Client: The target is a bacterial DUF503 domain-containing protein: MIIGVCTIDLYLAESGSLKSKRQILRAIKDRIQSDFNVSVSEIDHHDLWQRATLGVAIVSTDVRFANRVLNKVVDLVGKEPRAEILQWALEIR
The starting nanobody, numbered sequentially like the target, is: DVQLVESGGGLVQPGGSLRLSCAASGDTSGILDTGWYRQAPGKQRELVATISSEGYTQYADSVKGRFTISRDNAKNTVYLQMNSLRPEDTAVYYCNALKRLGRYRAPQYWGQGTLVTVSS

The two are predicted to dock like this:
């Protein structure tokens, strides 16, 4: 059993409230969960309206498959016009 | 690179005011936001206020109504006006900037800090 973990740091330039941040993040999380069988949650910067860190996890027996899925999740997030990826990291455990 | 230098700290009585300055020098292109954080002895660093390049501001609940963050684009300087100061505002105040260097590269930069002491 392997666990693929990805962290994605986001900047939300036009988010002027916690409400607007939650709406943007909900849309991103819904798109991820629609396309991929992964767990996704906000894991840091909960108090900042213009910052967020998403954690994404996948359980698999195939390292190459987990890596491919997590890279595709990053690509999907990178297409969101209301968010900018500041940095991301992927780890296989 | 960008360098951040804080100034304006000092000793002030409760109820007093101070204005902190954060001057940015070097390559200031690509700054996404600038903010003030503070750290009291034995405590974790905490957010005080941020201002984005588009002008959005956010304040910690503990300073709302007393502190105002502002920016002078011509001087590459961000200010923190601190009014109605209380002993619990005593801390080292740090300026922070988030700057985009490239795709998926956006480091944070920190100043050296300026000490604010609120004591009678």
């Amino acid at each position: 059993m392997i666990i693929g973990v990805c962290t994605i740091d986001l900047y939300l330039a036009e988010s002027g409230s916690l409400k607007s941040k939650r709406q943007i993040l909900r849309a991103i999380k819904d798109r991820i969960q629609s396309d991929f069988n992964v767990s996704v949650s906000e894991i840091d910067h909960h108090d900042l309206w213009q910052r967020a860190t998403l954690g994404v996890a996948i359980v698999s027996t195939d390292v190459r498959f987990a890596n491919r899925v997590l890279n595709k999740v990053v690509d999907l997030v990178g297409k969101e016009p209301r968010a900018e990826i500041l940095q991301w990291a992927l780890e296989i455990r | 690179d960008v360098q951040l230098v804080e100034s304006g700290g000092g000793l002030v009585q409760p109820g007093g005011s101070l204005r902190l300055s954060c001057a940015a020098s070097g390559d200031t292109s690509g700054i996404l936001d600038t903010g003030w954080y503070r750290q009291a002895p034995g405590k974790q660093r905490e957010l005080v206020a941020t201002i984005s390049s588009e002008g959005y501001t956010q304040y910690a609940d503990s300073v709302k109504g007393r502190f105002t963050i502002s920016r002078d684009n011509a001087k590459n300087t961000v200010y923190l006006q601190m009014n109605s100061l209380r002993p619990e505002d005593t801390a080292v105040y740090y300026c922070n900037a988030l700057k985009r260097l490239g795709r998926y590269r956006a480091p944070q930069y920190w100043g050296q800090g300026t000490l604010v002491t609120v004591s009678s």

Consultant: Every structure and outcome here is a computed prediction, not a laboratory measurement.

Client: Does L32G/S52R/L98Y/R100E damage the interface? Binder Leu32, Leu98 and, faintly, Ser52 touch target Tyr11, while binder Arg100 salt-bridges target Glu84.

Consultant: Yes, predicted binding suffers badly, and no reliable pose emerges. Glutamate facing target Glu84 may be repelled, though no swap can be blamed alone.

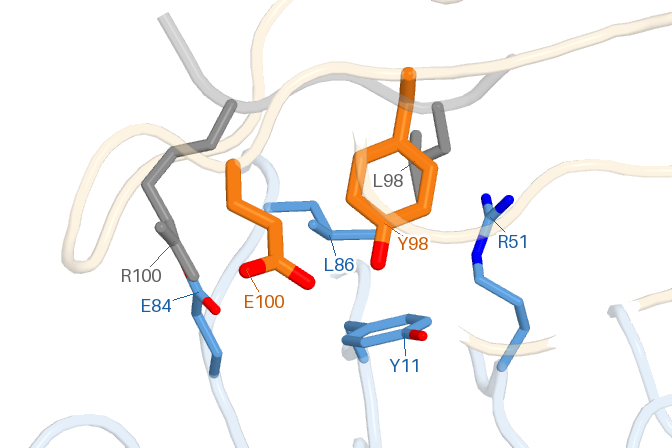
L98Y/R100E overlaid on the earlier pose, with old side chains gray, new ones orange, and target Tyr11, Arg51, Glu84 and Leu86 blue. Each close-up shows one of several predicted models, with close polar atoms joined by dashes; a bond that most other predictions lack is treated as absent in the text.

Client: Would Y56R/L98M/Y104F/A106E compromise the hold? Binder Tyr56 rests against target Glu14 and Gly16; the others cover target Ile85, Leu86 and Trp88.

Consultant: Yes, severely, by prediction. Placement becomes uncertain; perhaps glutamate fits poorly against the target's hydrophobic Leu86.

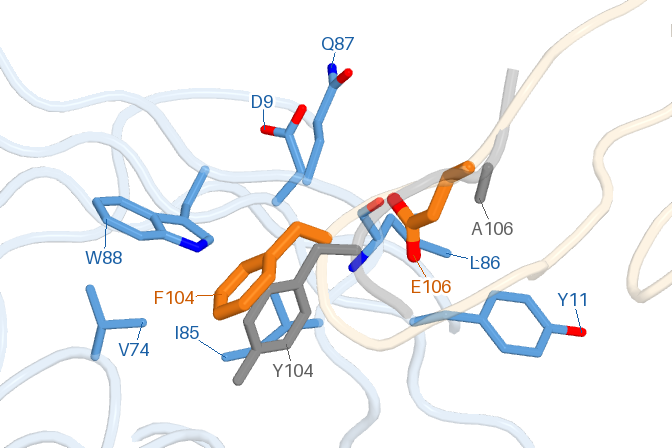
Y104F/A106E overlaid on the earlier pose near target Leu86 and Trp88.

Client: Is binding better after D33G/S52R/E54I/T57S? Binder Glu54 sits near like-charged target Glu14; the rest graze target Tyr11, Trp49 or Gln50.

Consultant: No, it is predicted to be far worse, with no settled pose. Those slight original contacts don't explain the drop.

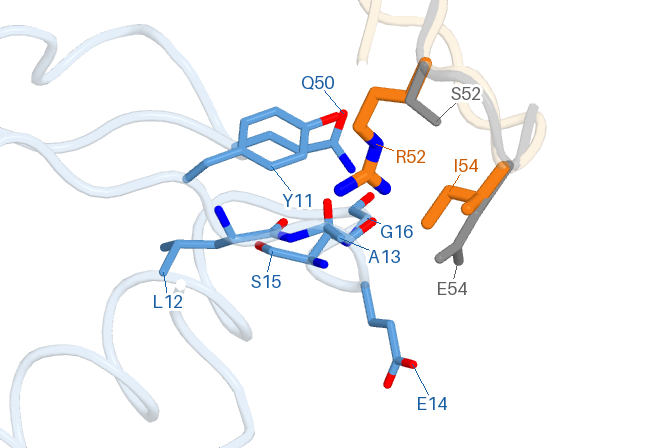
S52R/E54I overlaid on the earlier pose near target Tyr11 and Glu14.

Client: What does Y56W/R105H do to the interaction? Binder Tyr56 meets target Glu14 and Gly16, and binder Arg105 pairs backbones with target Leu86.

Consultant: Nothing notable in the model, so the start remains the current lead. Tryptophan keeps only the target Gly16 contact. Histidine preserves the backbone hydrogen bond, presumably because that needs no particular side chain.

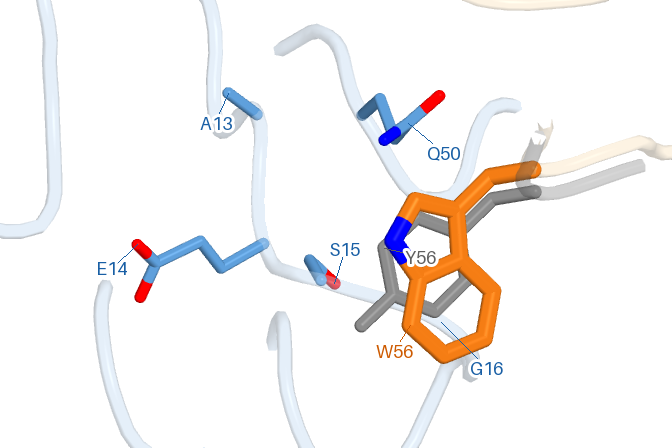
Y56W beside target Glu14 and Gly16.

Client: Suppose S52Y/Y56L/T57W/A106W were present. The first three positions border target loops, and binder Ala106 lies against target Leu86. A poorer binder?

Consultant: Yes, a poorer one is expected, with no clear placement. Three small residues become aromatic, which may crowd the interface.

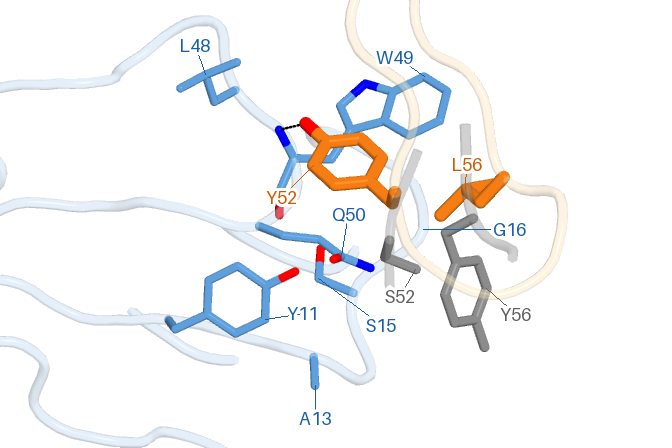
S52Y/Y56L beside target Tyr11, Gly16 and Gln50.

Client: Would D33T/Y56L/Q58L/L98D make binding worse or better? Binder Gln58 hydrogen-bonds the backbone of target Asp47 and Trp49; binder Leu98 contacts target Tyr11, Arg51 and Leu86.

Consultant: Far worse, as modelled, and without a dependable pose. Leucine cannot supply glutamine's hydrogen bonds, and aspartate probably suits that largely hydrophobic patch poorly.

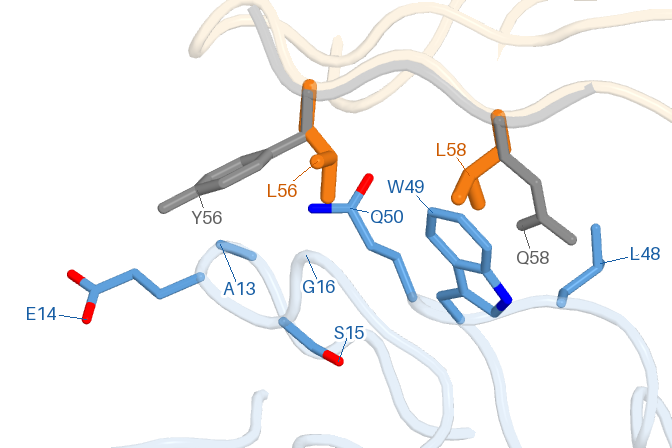
Y56L/Q58L overlaid on the earlier pose near target Glu14, Leu48 and Trp49.

Client: Does T57S/Y104L damage the interface? Binder Thr57 brushes target Trp49, and binder Tyr104 leans on target Ile85 and Trp88.

Consultant: Yes, predicted binding falls sharply and the pose is unresolved. That patch may prefer a flat ring, though T57S could contribute.

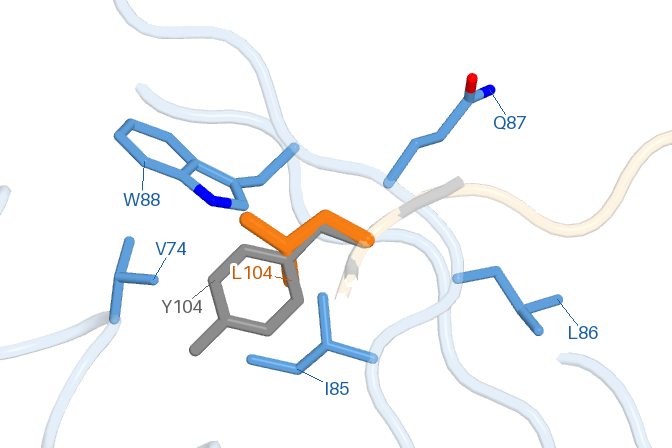
Y104L beside target Ile85 and Trp88.

Client: Would D33S/S52A/L98P/A106P compromise the hold? Binder Leu98 and Ala106 touch target Leu86, the alanine also through a backbone hydrogen bond.

Consultant: Yes, the modelled hold weakens. This mutant sits differently: binder Ser33, Pro98 and Pro106 meet target Leu86, Gln87 and Ile85, respectively. Proline lacks an amide hydrogen, which may disrupt the original backbone pairing.

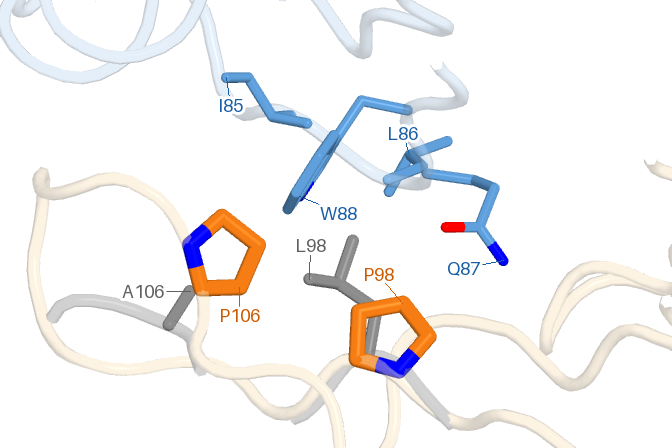
L98P/A106P near target Ile85 and Gln87, with the old binder overlaid on the new pose.

Client: Is binding better after S52Y/Y56H/Q58H/L98I? Binder Tyr56 and Gln58 engage the target loops around Glu14 and Trp49, and binder Leu98 the strands.

Consultant: No, the prediction is much worse, with no convincing arrangement. Histidine may not reproduce glutamine's hydrogen-bond geometry.

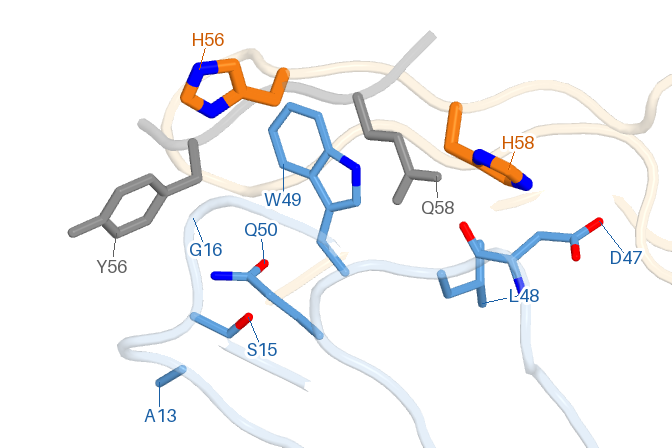
Y56H/Q58H beside target Gly16, Asp47 and Trp49.

Client: Say what L32G/S52F/Q58F/R105Y does. Binder Leu32 rests on target Tyr11, and binder Gln58 grips the target's Trp49 loop.

Consultant: It greatly loosens the computed interaction, leaving the pose in doubt. Glycine's missing side chain and phenylalanine's lack of polar groups are plausible causes.

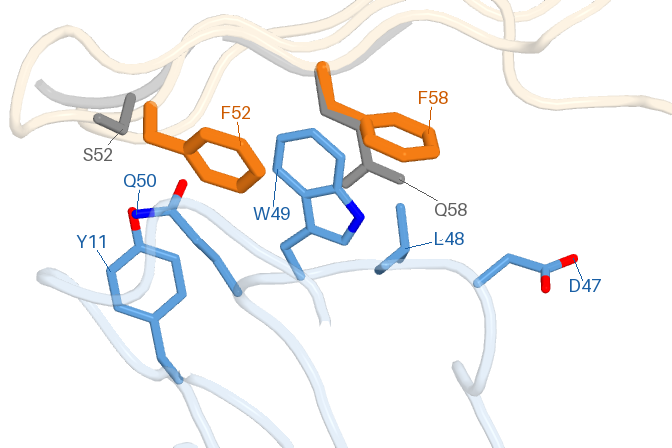
S52F/Q58F overlaid on the earlier pose near target Tyr11 and Trp49.

Client: Would L32Y/E54M/L98D/A106S give a poorer binder? Binder Leu32 and Leu98 share target Tyr11, and binder Ala106 adjoins target Leu86.

Consultant: Yes, a far poorer one is predicted, lacking a trustworthy pose. Burying aspartate at binder position 98 is again a suspect.

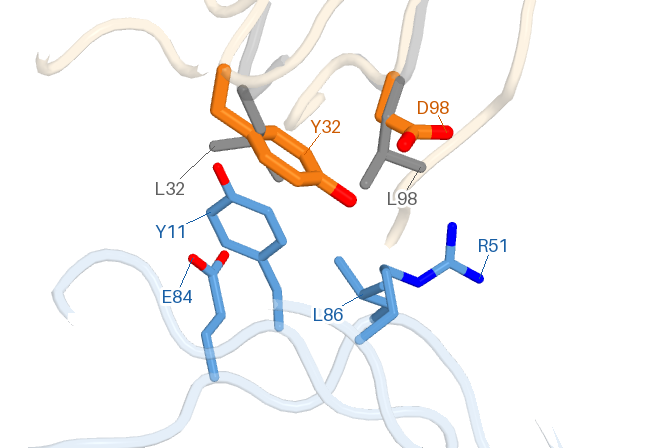
L32Y/L98D overlaid on the earlier pose near target Tyr11 and Leu86.

Client: Worse or better with S52N/E54S/Q58F/Y104H? Binder Gln58 bonds to target Asp47 and Trp49, and binder Tyr104 contacts target Ile85 and Trp88.

Consultant: Much worse in the prediction, with no firm placement. Losing glutamine is a recurring suspect, but the swaps aren't separated.

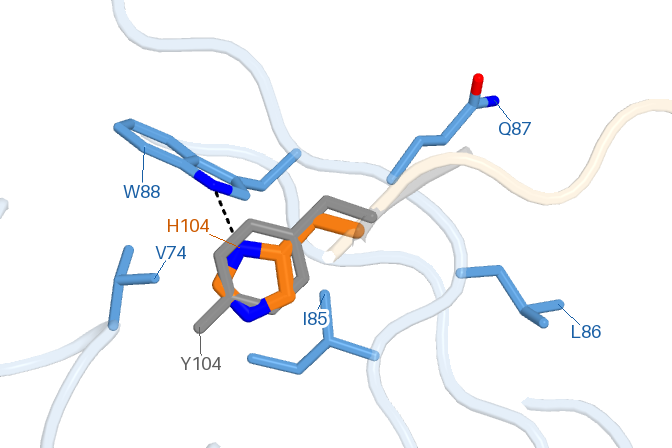
Y104H beside target Ile85 and Trp88.

Client: Does T28I/R105N/A106S/P107D damage the interface? Binder Arg105 and Ala106 pair backbones with target Leu86; the others make no lasting contact.

Consultant: No, predicted binding holds, and the start stays the current lead. The pairing survives, and serine adds a hydrogen bond to target Leu86's backbone without evident benefit. The main chain seems to matter most here.

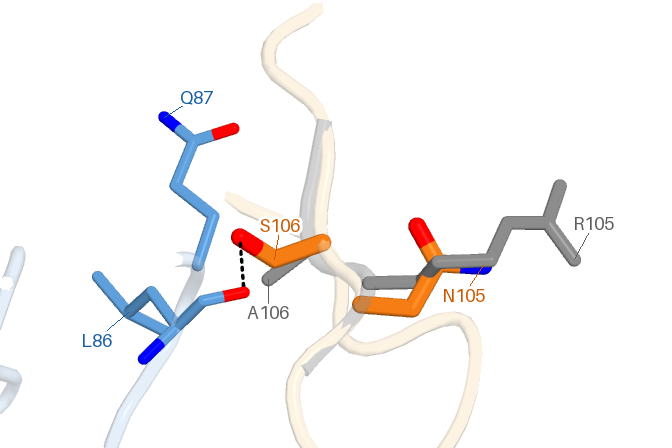
R105N/A106S beside target Leu86 and Gln87.

Client: Would S53N/E54L compromise the hold? Binder Ser53 has no steady partner, and binder Glu54 neighbors target Glu14.

Consultant: Unlikely; the modelled hold tightens, and this becomes the current lead. Leucine settles against target Ala13, while asparagine skims target Tyr11. Relieving charge repulsion may help, although earlier mutants removed that glutamate alongside other swaps and still lost ground.

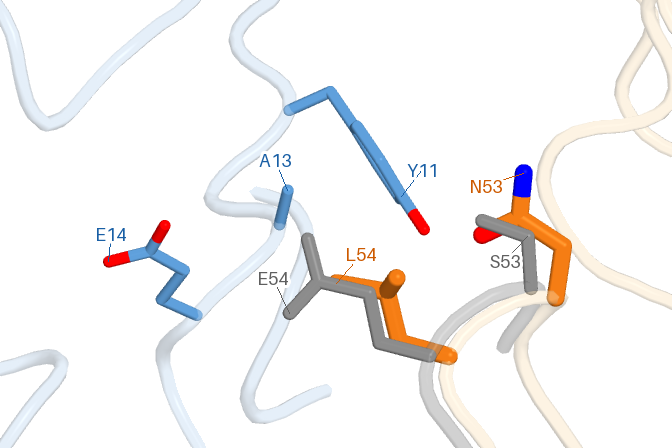
S53N/E54L beside target Tyr11, Ala13 and Glu14.

Client: Is binding better after adding Y56P/Q58D/L98Q/R105L? The original residues touch target Glu14, Trp49, Arg51 and Leu86, respectively.

Consultant: No, it is computed to be far worse, with no credible pose. Proline may distort the binder's CDR2 loop, and aspartate cannot donate hydrogen bonds as glutamine does.

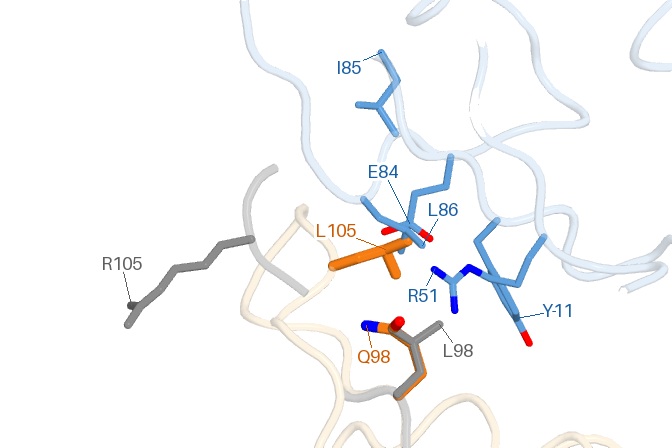
L98Q/R105L overlaid on the earlier pose near target Arg51 and Leu86.

Client: What does D33L/L54S/Y104H/Q108D do? Binder Asp33 and Gln108 graze target Tyr11 and Arg51, respectively; binder Leu54 contacts target Ala13, and binder Tyr104 target Ile85 and Trp88.

Consultant: It greatly tightens the predicted interaction, making this the current lead. Aspartate salt-bridges target Arg51, serine hydrogen-bonds target Ala13's backbone, and histidine keeps the ring packing while hydrogen-bonding target Trp88. The new leucine makes only glancing contact.

Binder Asn53 and Tyr56 also gain hydrogen bonds to target Tyr11 and Glu14, while binder Leu98 leaves target Tyr11. The added polar pairings probably help together. The same serine and histidine appeared in a much poorer mutant carrying Q58F, so context matters.

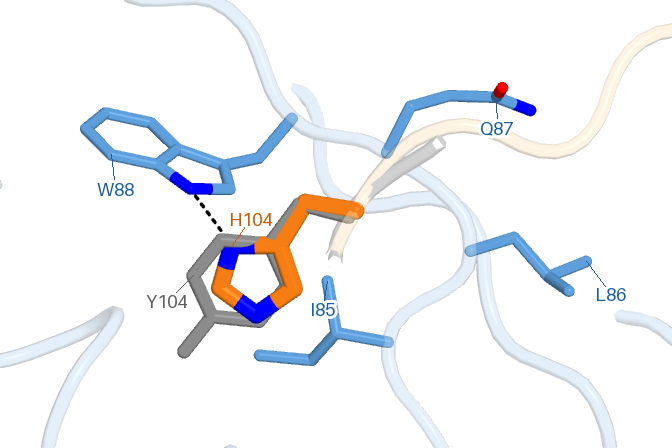
Y104H beside target Ile85 and Trp88.

Client: Suppose Q58M/P107G were added. Binder Gln58 still bonds to the backbone of target Asp47 and Trp49, and binder Pro107 brushes target Gln87. A poorer binder?

Consultant: Yes, far poorer by prediction. Methionine keeps the packing against target Leu48 and Trp49 but loses the hydrogen bonds, suggesting that packing alone is insufficient. Binder Ala106 also loses its backbone bond to target Gln87, so glycine's flexibility may share the blame.

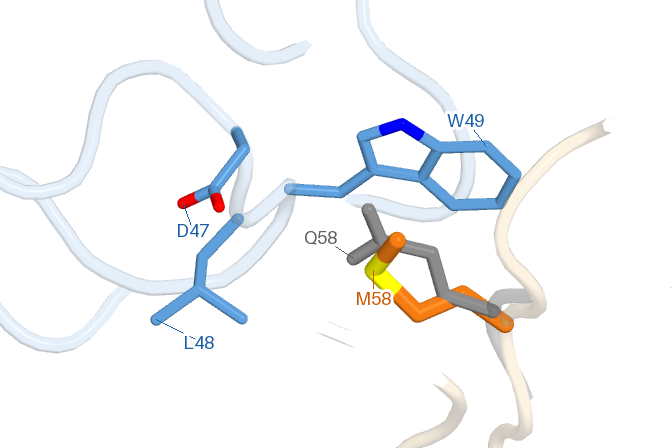
Q58M beside target Asp47, Leu48 and Trp49.

Client: Would L32I/D108N be worse or better? Binder Leu32 holds target Tyr11, and binder Asp108 pairs with target Arg51.

Consultant: Far worse, as modelled. Isoleucine keeps leucine's contacts, but neutral asparagine gives up the salt bridge, the likelier cause. Hydrogen bonds from binder Asn53 and Ala106 to target Tyr11 and Gln87 also disappear.

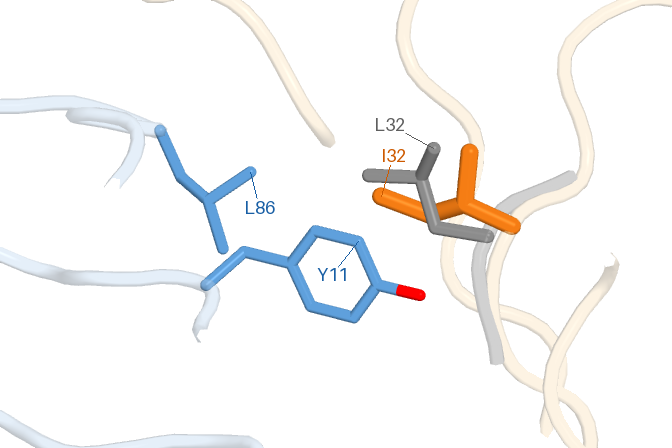
L32I beside target Tyr11 and Leu86.

Client: Which design comes out best?

Consultant: The one carrying D33L/S53N/E54S/Y104H/Q108D, with a confidently modelled interface and far better predicted binding than the start: DVQLVESGGGLVQPGGSLRLSCAASGDTSGILLTGWYRQAPGKQRELVATISNSGYTQYADSVKGRFTISRDNAKNTVYLQMNSLRPEDTAVYYCNALKRLGRHRAPDYWGQGTLVTVSS

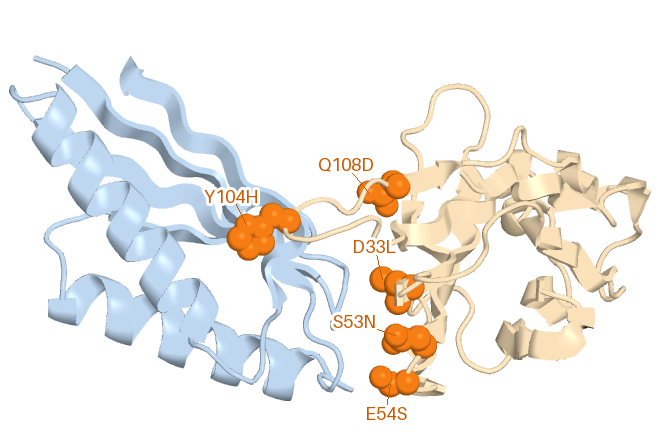
The final complex, target pale blue and binder pale orange, with changed side chains as orange spheres.

Client: What does this target want from a binder?

Consultant: The predictions favor hydrophobic packing supported by well-matched polar groups, though every swap came with others. In CDR3, they favor acidic Asp108 opposite target Arg51, basic Arg100 opposite target Glu84, and hydrophobic Leu98 against target Leu86. Binder position 104 suits a ring that can hydrogen-bond target Trp88. Binder positions 105 and 106 supply backbone bonds; the first tolerates several side chains, while the second seems best kept small.

Along the target loops, they favor binder Gln58 bonding to target Asp47 and Trp49, an aromatic at 56 over target Gly16, and neutral Ser54 beside target Ala13. Binder Leu32 and Asn53 secure target Tyr11.

They argue against replacing binder Gln58, removing either salt bridge, putting polar residues or proline at 98, and introducing bulk, charge or proline at 106.